Target, crossover junction endodeoxyribonuclease RusA from Atopobiaceae: MQVIFSVPFVQGQARPRFGQGRAYDPATNVRAKRAIRAAFNETAAAQHFKPAPAHTPVCVDITTTRPLPASRPRKIASESDTFKPDIDNVAKLVLDALTAHAYADDAQVVKLNVTKVPRTRDMPEATTIVVYY

Starting minibinder, 92 residues: QSLAEEVKEALEATAQELMDNNDDISISELIRRVPDVIARIRKEIRKERKKGKNKKERRETEKEMKKAVDFFMYLVIERLAEMLRRRNKEKQ

A model of the two together, with the target as the first chain:
């Protein structure tokens, strides 16, 4: 059972904000997770992906792409993506977004791969997500 | 055939070849190859469409090529994802 989908942004989970005596999820996290869920739900329906049953081992692959910044000299064709967001924060945002949608509990994820593809001028900004079991 | 179709077909042919030669190829490996494929396609299209063209016509070809590449790159990741999903389903 497999689903592959993407979102047109690269974001990591931001730290919780504090206000009114409690922690809350920043708006950027809420918006990004909503977009990931929407893309997942649409694609899962089209690909006939069923959520993983409880305690079923799940694998997740995450790939980020970004264009080279316009400031890079034209002679630079590519560069490693050694810039923010950190890949662990990207993974956290994605896994949190998919909890109760692709799987019941992210504890079910037994394999996680996160790859930042080198930046190139024509590459669109995107996060591509594979969920399989 | 339009330039957009040429770009699409060339990328899909390359992706299919990579998948045929590597049963375990990942989406990240397919995506990583996109810039090289696009660079090759631009080069071949420039050579083919330069023949017998004046300066104005070559400029129009470059504009059309840029538009075709920009449009396809918006969709490229979704198309590679679909191709890989189909191959993996056929193996199951």
């Amino acid at each position: 059972m497999q689903v592959i989908f993407s979102v047109p942004f690269v974001q990591g989970q931001a730290r919780p904000r504090f206000g009114q005596g409690r922690a809350y999820d920043p708006a950027t996290n809420v918006r990004a997770k909503r977009a990931i869920r929407a893309a997942f739900n649409e694609t899962a329906a089209a690909q006939h992906f069923k959520p993983a049953p409880a305690h079923t081992p799940v694998c997740v692959d995450i790939t980020t792409t970004r264009p080279l910044p316009a400031s890079r000299p034209r002679k630079i064709a590519s560069e490693s993506d050694t810039f923010k967001p950190d890949i662990d924060n990207v993974a956290k945002l994605v896994l949190d977004a998919l909890t109760a949608h692709a799987y019941a509990d992210d504890a079910q994820v037994v394999k996680l791969n996160v790859t930042k593809v080198p930046r190139t001028r024509d590459m669109p900004e995107a996060t591509t997500i594979v969920v399989y079991y | 055939q339009s330039l957009a179709e040429e770009v699409k077909e060339a990328l899909e042919a390359t992706a299919q070849e990579l998948m045929d030669n590597n049963d375990d190829i990942s989406i990240s490996e397919l995506i990583r190859r996109v810039p090289d494929v696009i660079a090759r396609i631009r080069k071949e299209i420039r050579k083919e469409r330069k023949k017998g063209k004046n300066k104005k016509e070559r400029r129009e070809t470059e504009k059309e090529m840029k538009k075709a590449v920009d449009f396809f790159m918006y969709l490229v990741i979704e198309r590679l994802a679909e191709m890989l999903r189909r191959r993996n389903k056929e193996k199951q």

The site combined a strand surface of the target, including Q2, I4, T63, T115 and T128, with its loop from V117 to P124. The binder lay against it with helices 2 and 3. All structures and binding effects described here were computed from modelled interfaces rather than measured. Each design was built on, and compared with, the best so far, called the template.

## Design 1

P35V+N54S+A81N came out far behind in the prediction. Binder P35 had rested against target T120 and M123, and A81 against target I4, while N54 lay in a loop without lasting contact. The variant could not be placed reliably, leaving the cause unresolved.

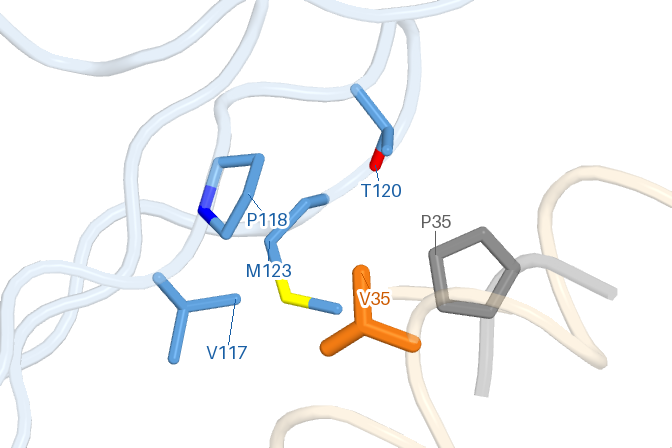
P35V near target T120 and M123, with the old side chain gray, the new one orange and target residues blue. Here and below, any dashes link polar atoms that lie close in one sampled model; the discussion ignores those that don't recur across predictions.

## Design 2

I27V+I77A was predicted to be harmful. Both binder isoleucines had touched target T128, and I77 also reached P124. Shortening them may have removed useful nonpolar surface, although no dependable pose emerged to show this.

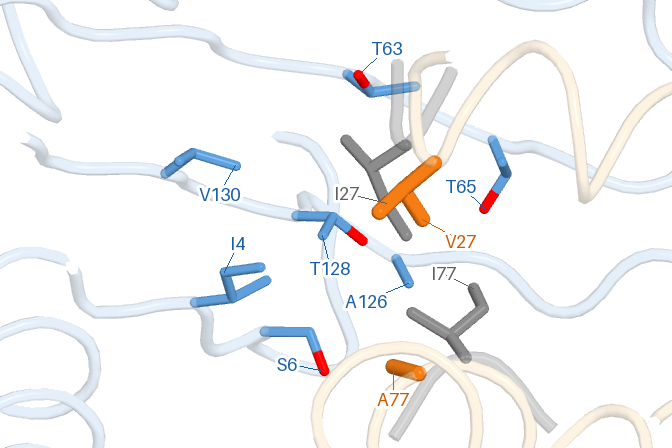
I27V+I77A near target I4 and T128, with the variant laid onto the template's pose.

## Design 3

V69A+M73F+L80Y was far more likely to bind, by the model, and became the template. All three mutations lay in helix 3. F73 kept the methionine's contacts with target M123 and P124, gave up D122 and added T65 and A126. A69 met target D122 and Y80 met target I4, where their predecessors had made no consistent contact. The binder also shifted, bringing its I27 against target I4 and V130. Broad aromatic rings plausibly covered this surface better, but no mutation could be credited alone.

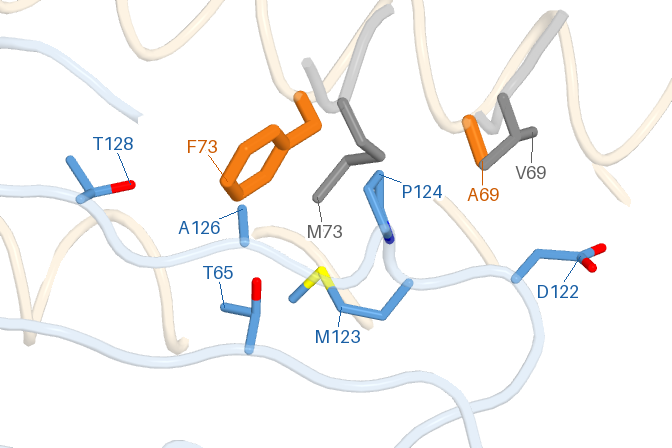
V69A+M73F near target T65 and D122 to P124, with the old binder laid onto the new pose.

## Design 4

D70M+I77N fell far behind in the prediction. M70 leaned on target P124, which the aspartate had only grazed. N77 stayed against target I4 and added a hydrogen bond to S6. These gains may not have repaid the cost of putting a polar amide against a hydrophobic side chain.

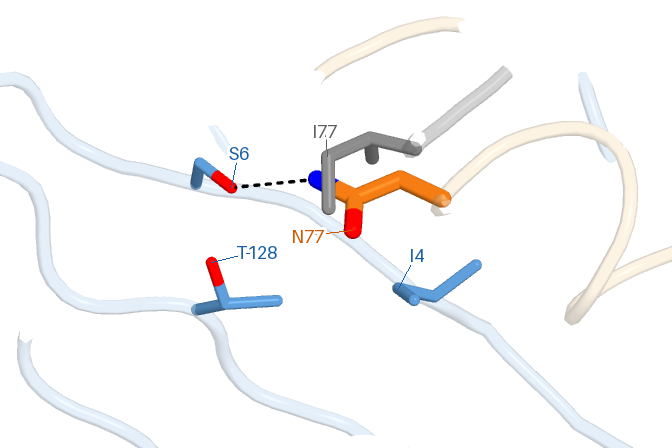
I77N beside target I4, S6 and T128.

## Design 5

The model rated S28Y+R42K+A69K much less likely to bind. Y28 extended the serine's contact from target T115 to V117, and K69 remained against target D122. However, K42 lost the arginine's salt bridge to D122 and its packing with target R121 and D122. Lysine keeps the charge but lacks arginine's broad hydrogen-bonding group, a possible reason for the decline.

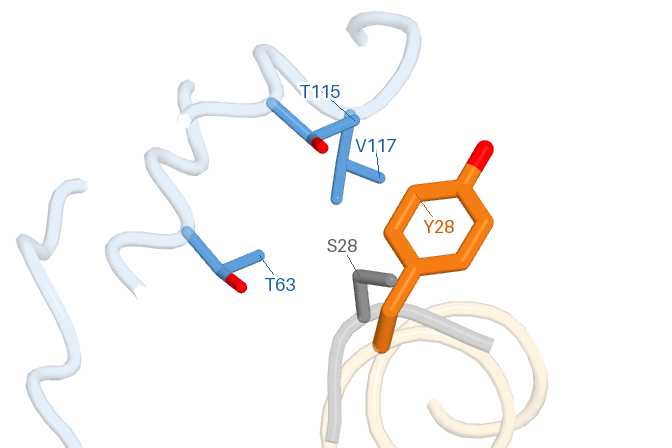
S28Y beside target T63, T115 and V117.

## Design 6

D24E+I27L+R32T came out behind in the prediction. Binder position 24 stayed clear of the target, and L27 kept target I4 while trading V130 for T128. T32 hardly reached target V117, on which the arginine had lain, so the shorter side chain may have left that spot uncovered.

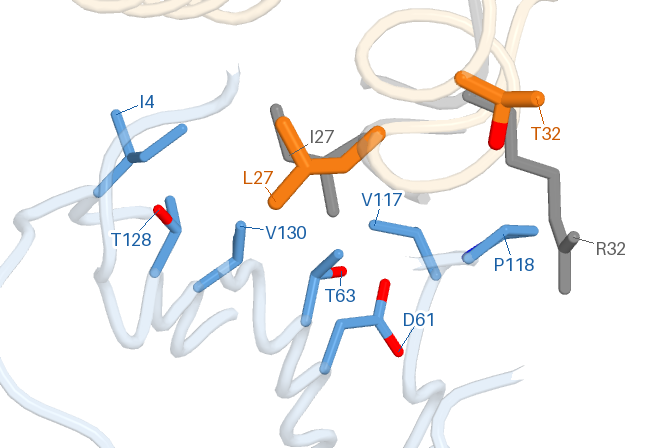
I27L+R32T near target I4, V117, T128 and V130.

## Design 7

M65F+Y80N was predicted to be harmful. The binder's methionine had brushed target D122, whereas F65 made no lasting contact. N80 still touched target I4, but a small amide probably made a poorer partner for isoleucine than the tyrosine ring had.

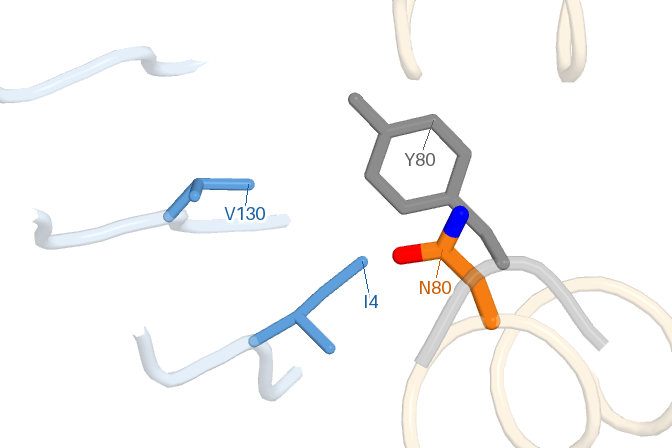
Y80N beside target I4 and V130.

## Design 8

With S28A+D70E+I77N, binding was less likely, by the model. A28 still met target T115, and E70 remained at the fringe of target P124. N77 again hydrogen-bonded to target S6 beside I4. Its recurrence with different partners strengthened the suspicion that position 77 needed a nonpolar residue.

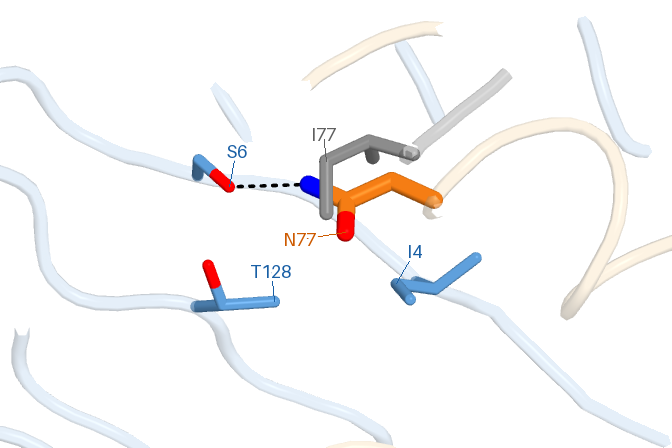
I77N near target I4, S6 and T128.

## Design 9

A69V+F73W+I77Q was predicted to be very harmful. V69 loosened its contact with target D122, and W73 lost target A126 while keeping the phenylalanine's other partners. Q77, like asparagine, bonded to target S6. Extra bulk at 69 and 73, polarity at 77, or both could have been responsible.

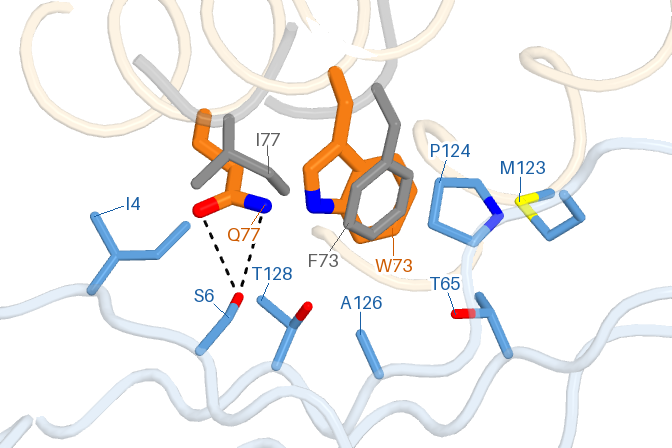
F73W+I77Q near target I4, S6, P124 and A126.

## Design 10

R46L+N88Q was predicted to be harmless, finishing about level with the template, which was retained. L46 removed a positive charge near target R74, and Q88 hydrogen-bonded to the backbone of target M1, which the asparagine had scarcely reached. Both looked chemically favorable, yet together they brought no clear gain.

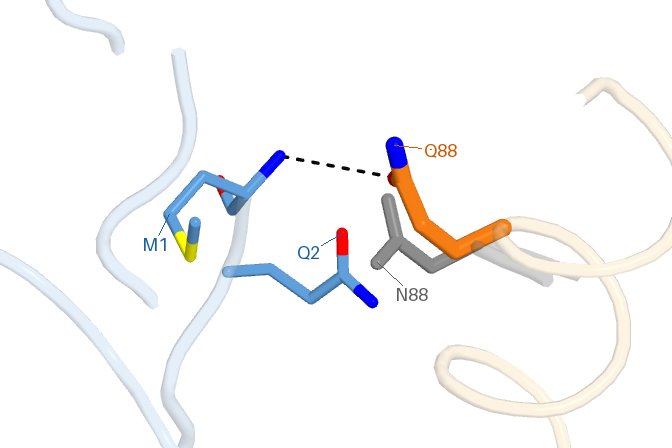
N88Q beside target M1 and Q2.

## Design 11

V34I+F73S came out far behind in the prediction. I34 preserved the valine's contact with target M123. S73 merely brushed M123, abandoning target T65, P124 and A126. Loss of the ring that had spanned these residues was the likelier cause.

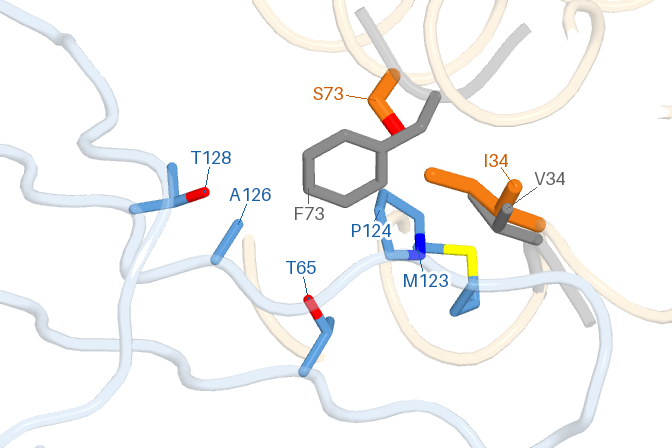
V34I+F73S near target T65, M123, P124 and A126.

## Design 12

I27L+M65I came out ahead in the prediction and became the template. L27 moved from target I4 and V130 to T63 and T128, threonines whose methyl groups can pack with leucine. I65 settled against target D122, which the methionine had only skimmed. Because I27L had also appeared in the unsuccessful design 6, its effect may have depended on its partners, or M65I may have supplied the gain.

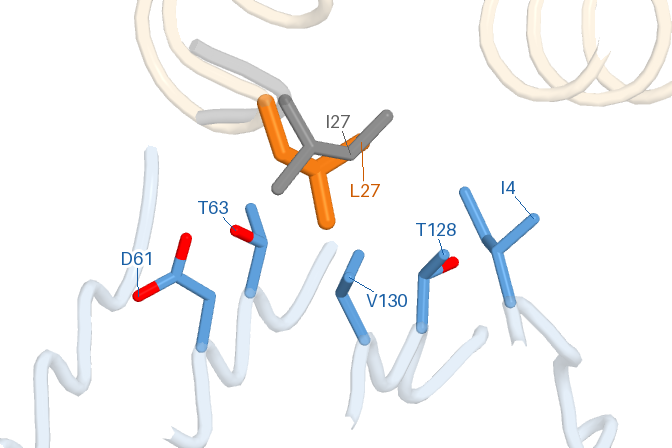
I27L near target I4, T63, T128 and V130.

## Design 13

A81R+L84F made binding less likely, by the model. Where alanine had hardly touched target I4, R81 lay against it and bonded to its backbone. F84 kept the leucine's contact with target Q2. Meanwhile, binder L27 lost target T63 and binder I77 lost target I4, suggesting that the larger residues disturbed packing elsewhere.

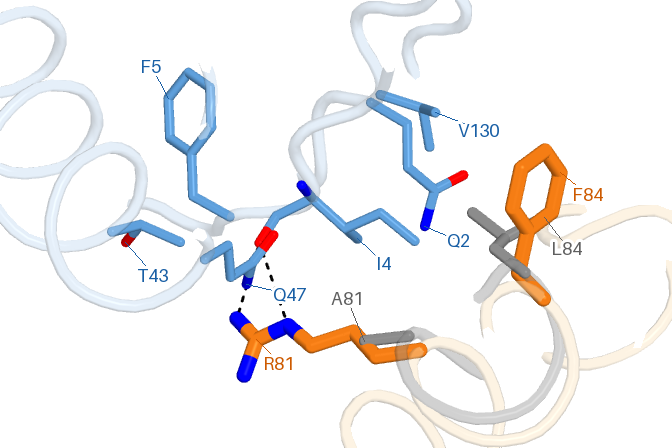
A81R+L84F near target Q2, I4 and Q47.

## Design 14

I31L+I77L tied roughly with the template in the prediction and was not carried forward. L31 kept target T63 and exchanged V117 for T65, while L77 kept target T128 but lost I4. Both swaps preserved size and hydrophobicity, which probably explained the tolerance.

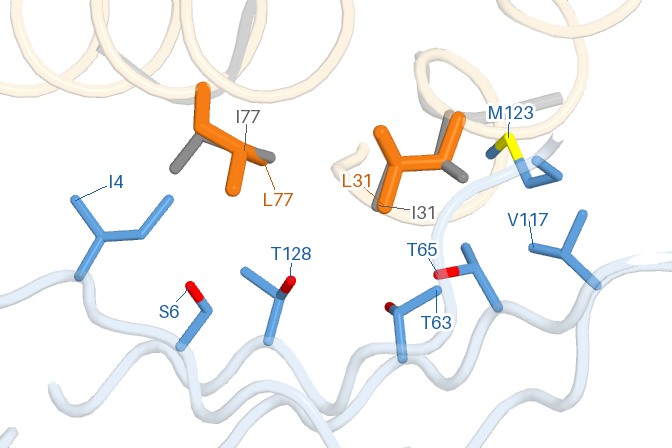
I31L+I77L near target I4, T63, T65, V117 and T128.

## Design 15

V34M+R79A+N88L was predicted to be harmful. M34 largely withdrew from target M123, and neighboring binder F73 lost target T65. L88 still touched target Q2 but could not form the asparagine's hydrogen bond. Position 79 had no stable contact before or after, so the other two mutations were the stronger suspects.

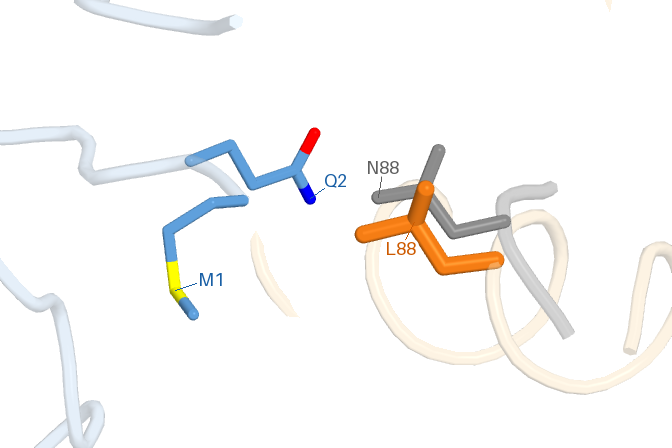
N88L beside target M1 and Q2.

## Design 16

I31L+R32F+I77Q trailed the template in the prediction. L31 lost target V117, but F32 covered target T115, V117 and P118 more closely than the arginine had. Q77 kept its packing and added hydrogen bonds to target S6 and T128. The mostly richer contacts did not explain the result, although the cost of shielding an amide from water at 77 would fit the earlier designs.

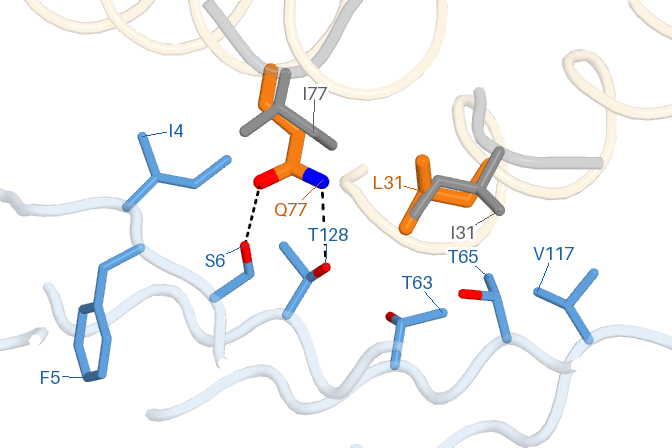
I31L+I77Q near target S6, T63, V117 and T128.

## Design 17

A39I+F72A+N88L was less likely to bind, by the model. I39 gained a contact with target A77, and L88 again traded the hydrogen bond to target Q2 for packing, now also with Y132. F72 had made no persistent target contact, but removing its ring might have weakened the binder's own fold.

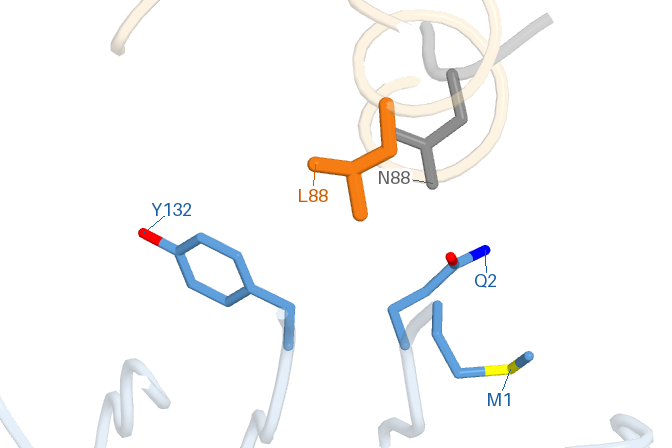
N88L beside target M1, Q2 and Y132.

## Design 18

R32K+R42Y+F73I came out far behind in the prediction, with no trustworthy pose. R32 had only skirted the target, but R42 had paired with target D122 and F73 had joined target T65 to the loop around M123. Removing both the charge and the ring may have left that loop poorly held.

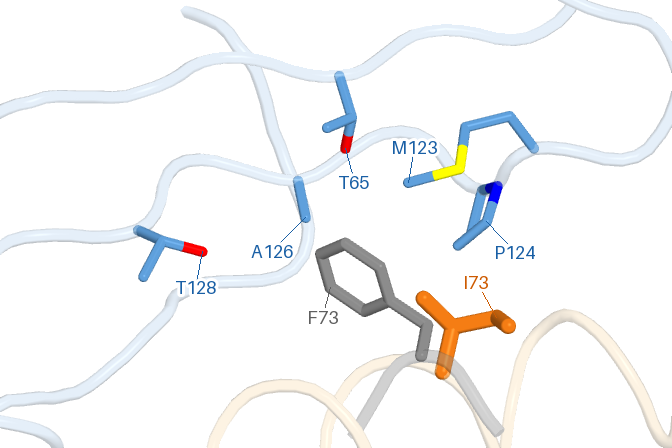
F73I near target T65, M123, P124 and A126.

## The resulting binder

The best was design 12, carrying I27L+M65I+V69A+M73F+L80Y. It came out far ahead of the start in the prediction, with a confidently modelled interface.

Its sequence: QSLAEEVKEALEATAQELMDNNDDISLSELIRRVPDVIARIRKEIRKERKKGKNKKERRETEKEIKKAADFFFYLVIERYAEMLRRRNKEKQ

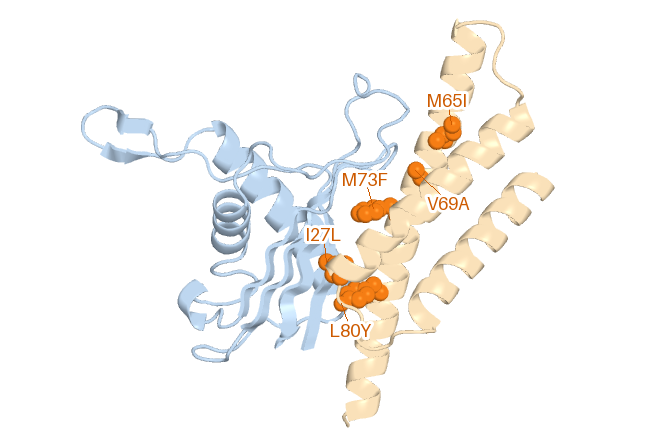
The final complex, with the target pale blue, the binder pale orange and side chains that differ from the start as orange spheres.

Since mutations were always combined, preferences at single positions remained inferences. The predictions favored phenylalanine at binder position 73, spanning target T65, M123, P124 and A126. Designs with serine, isoleucine or tryptophan there all fell far behind. Along the target's strands, they favored branched hydrophobic residues at 27, 31 and 77, with tyrosine at 80 against target I4. At the target's loop, they favored V34 and P35 on M123, and I65, a small A69 and a salt-bridging R42 around D122. Position 88 suited an amide able to hydrogen-bond near target M1 and Q2.

The changes to avoid, by the model, were small or polar residues at 77, even those gaining hydrogen bonds, replacement of R42, leucine at 88, and added bulk at 81 and 84 together.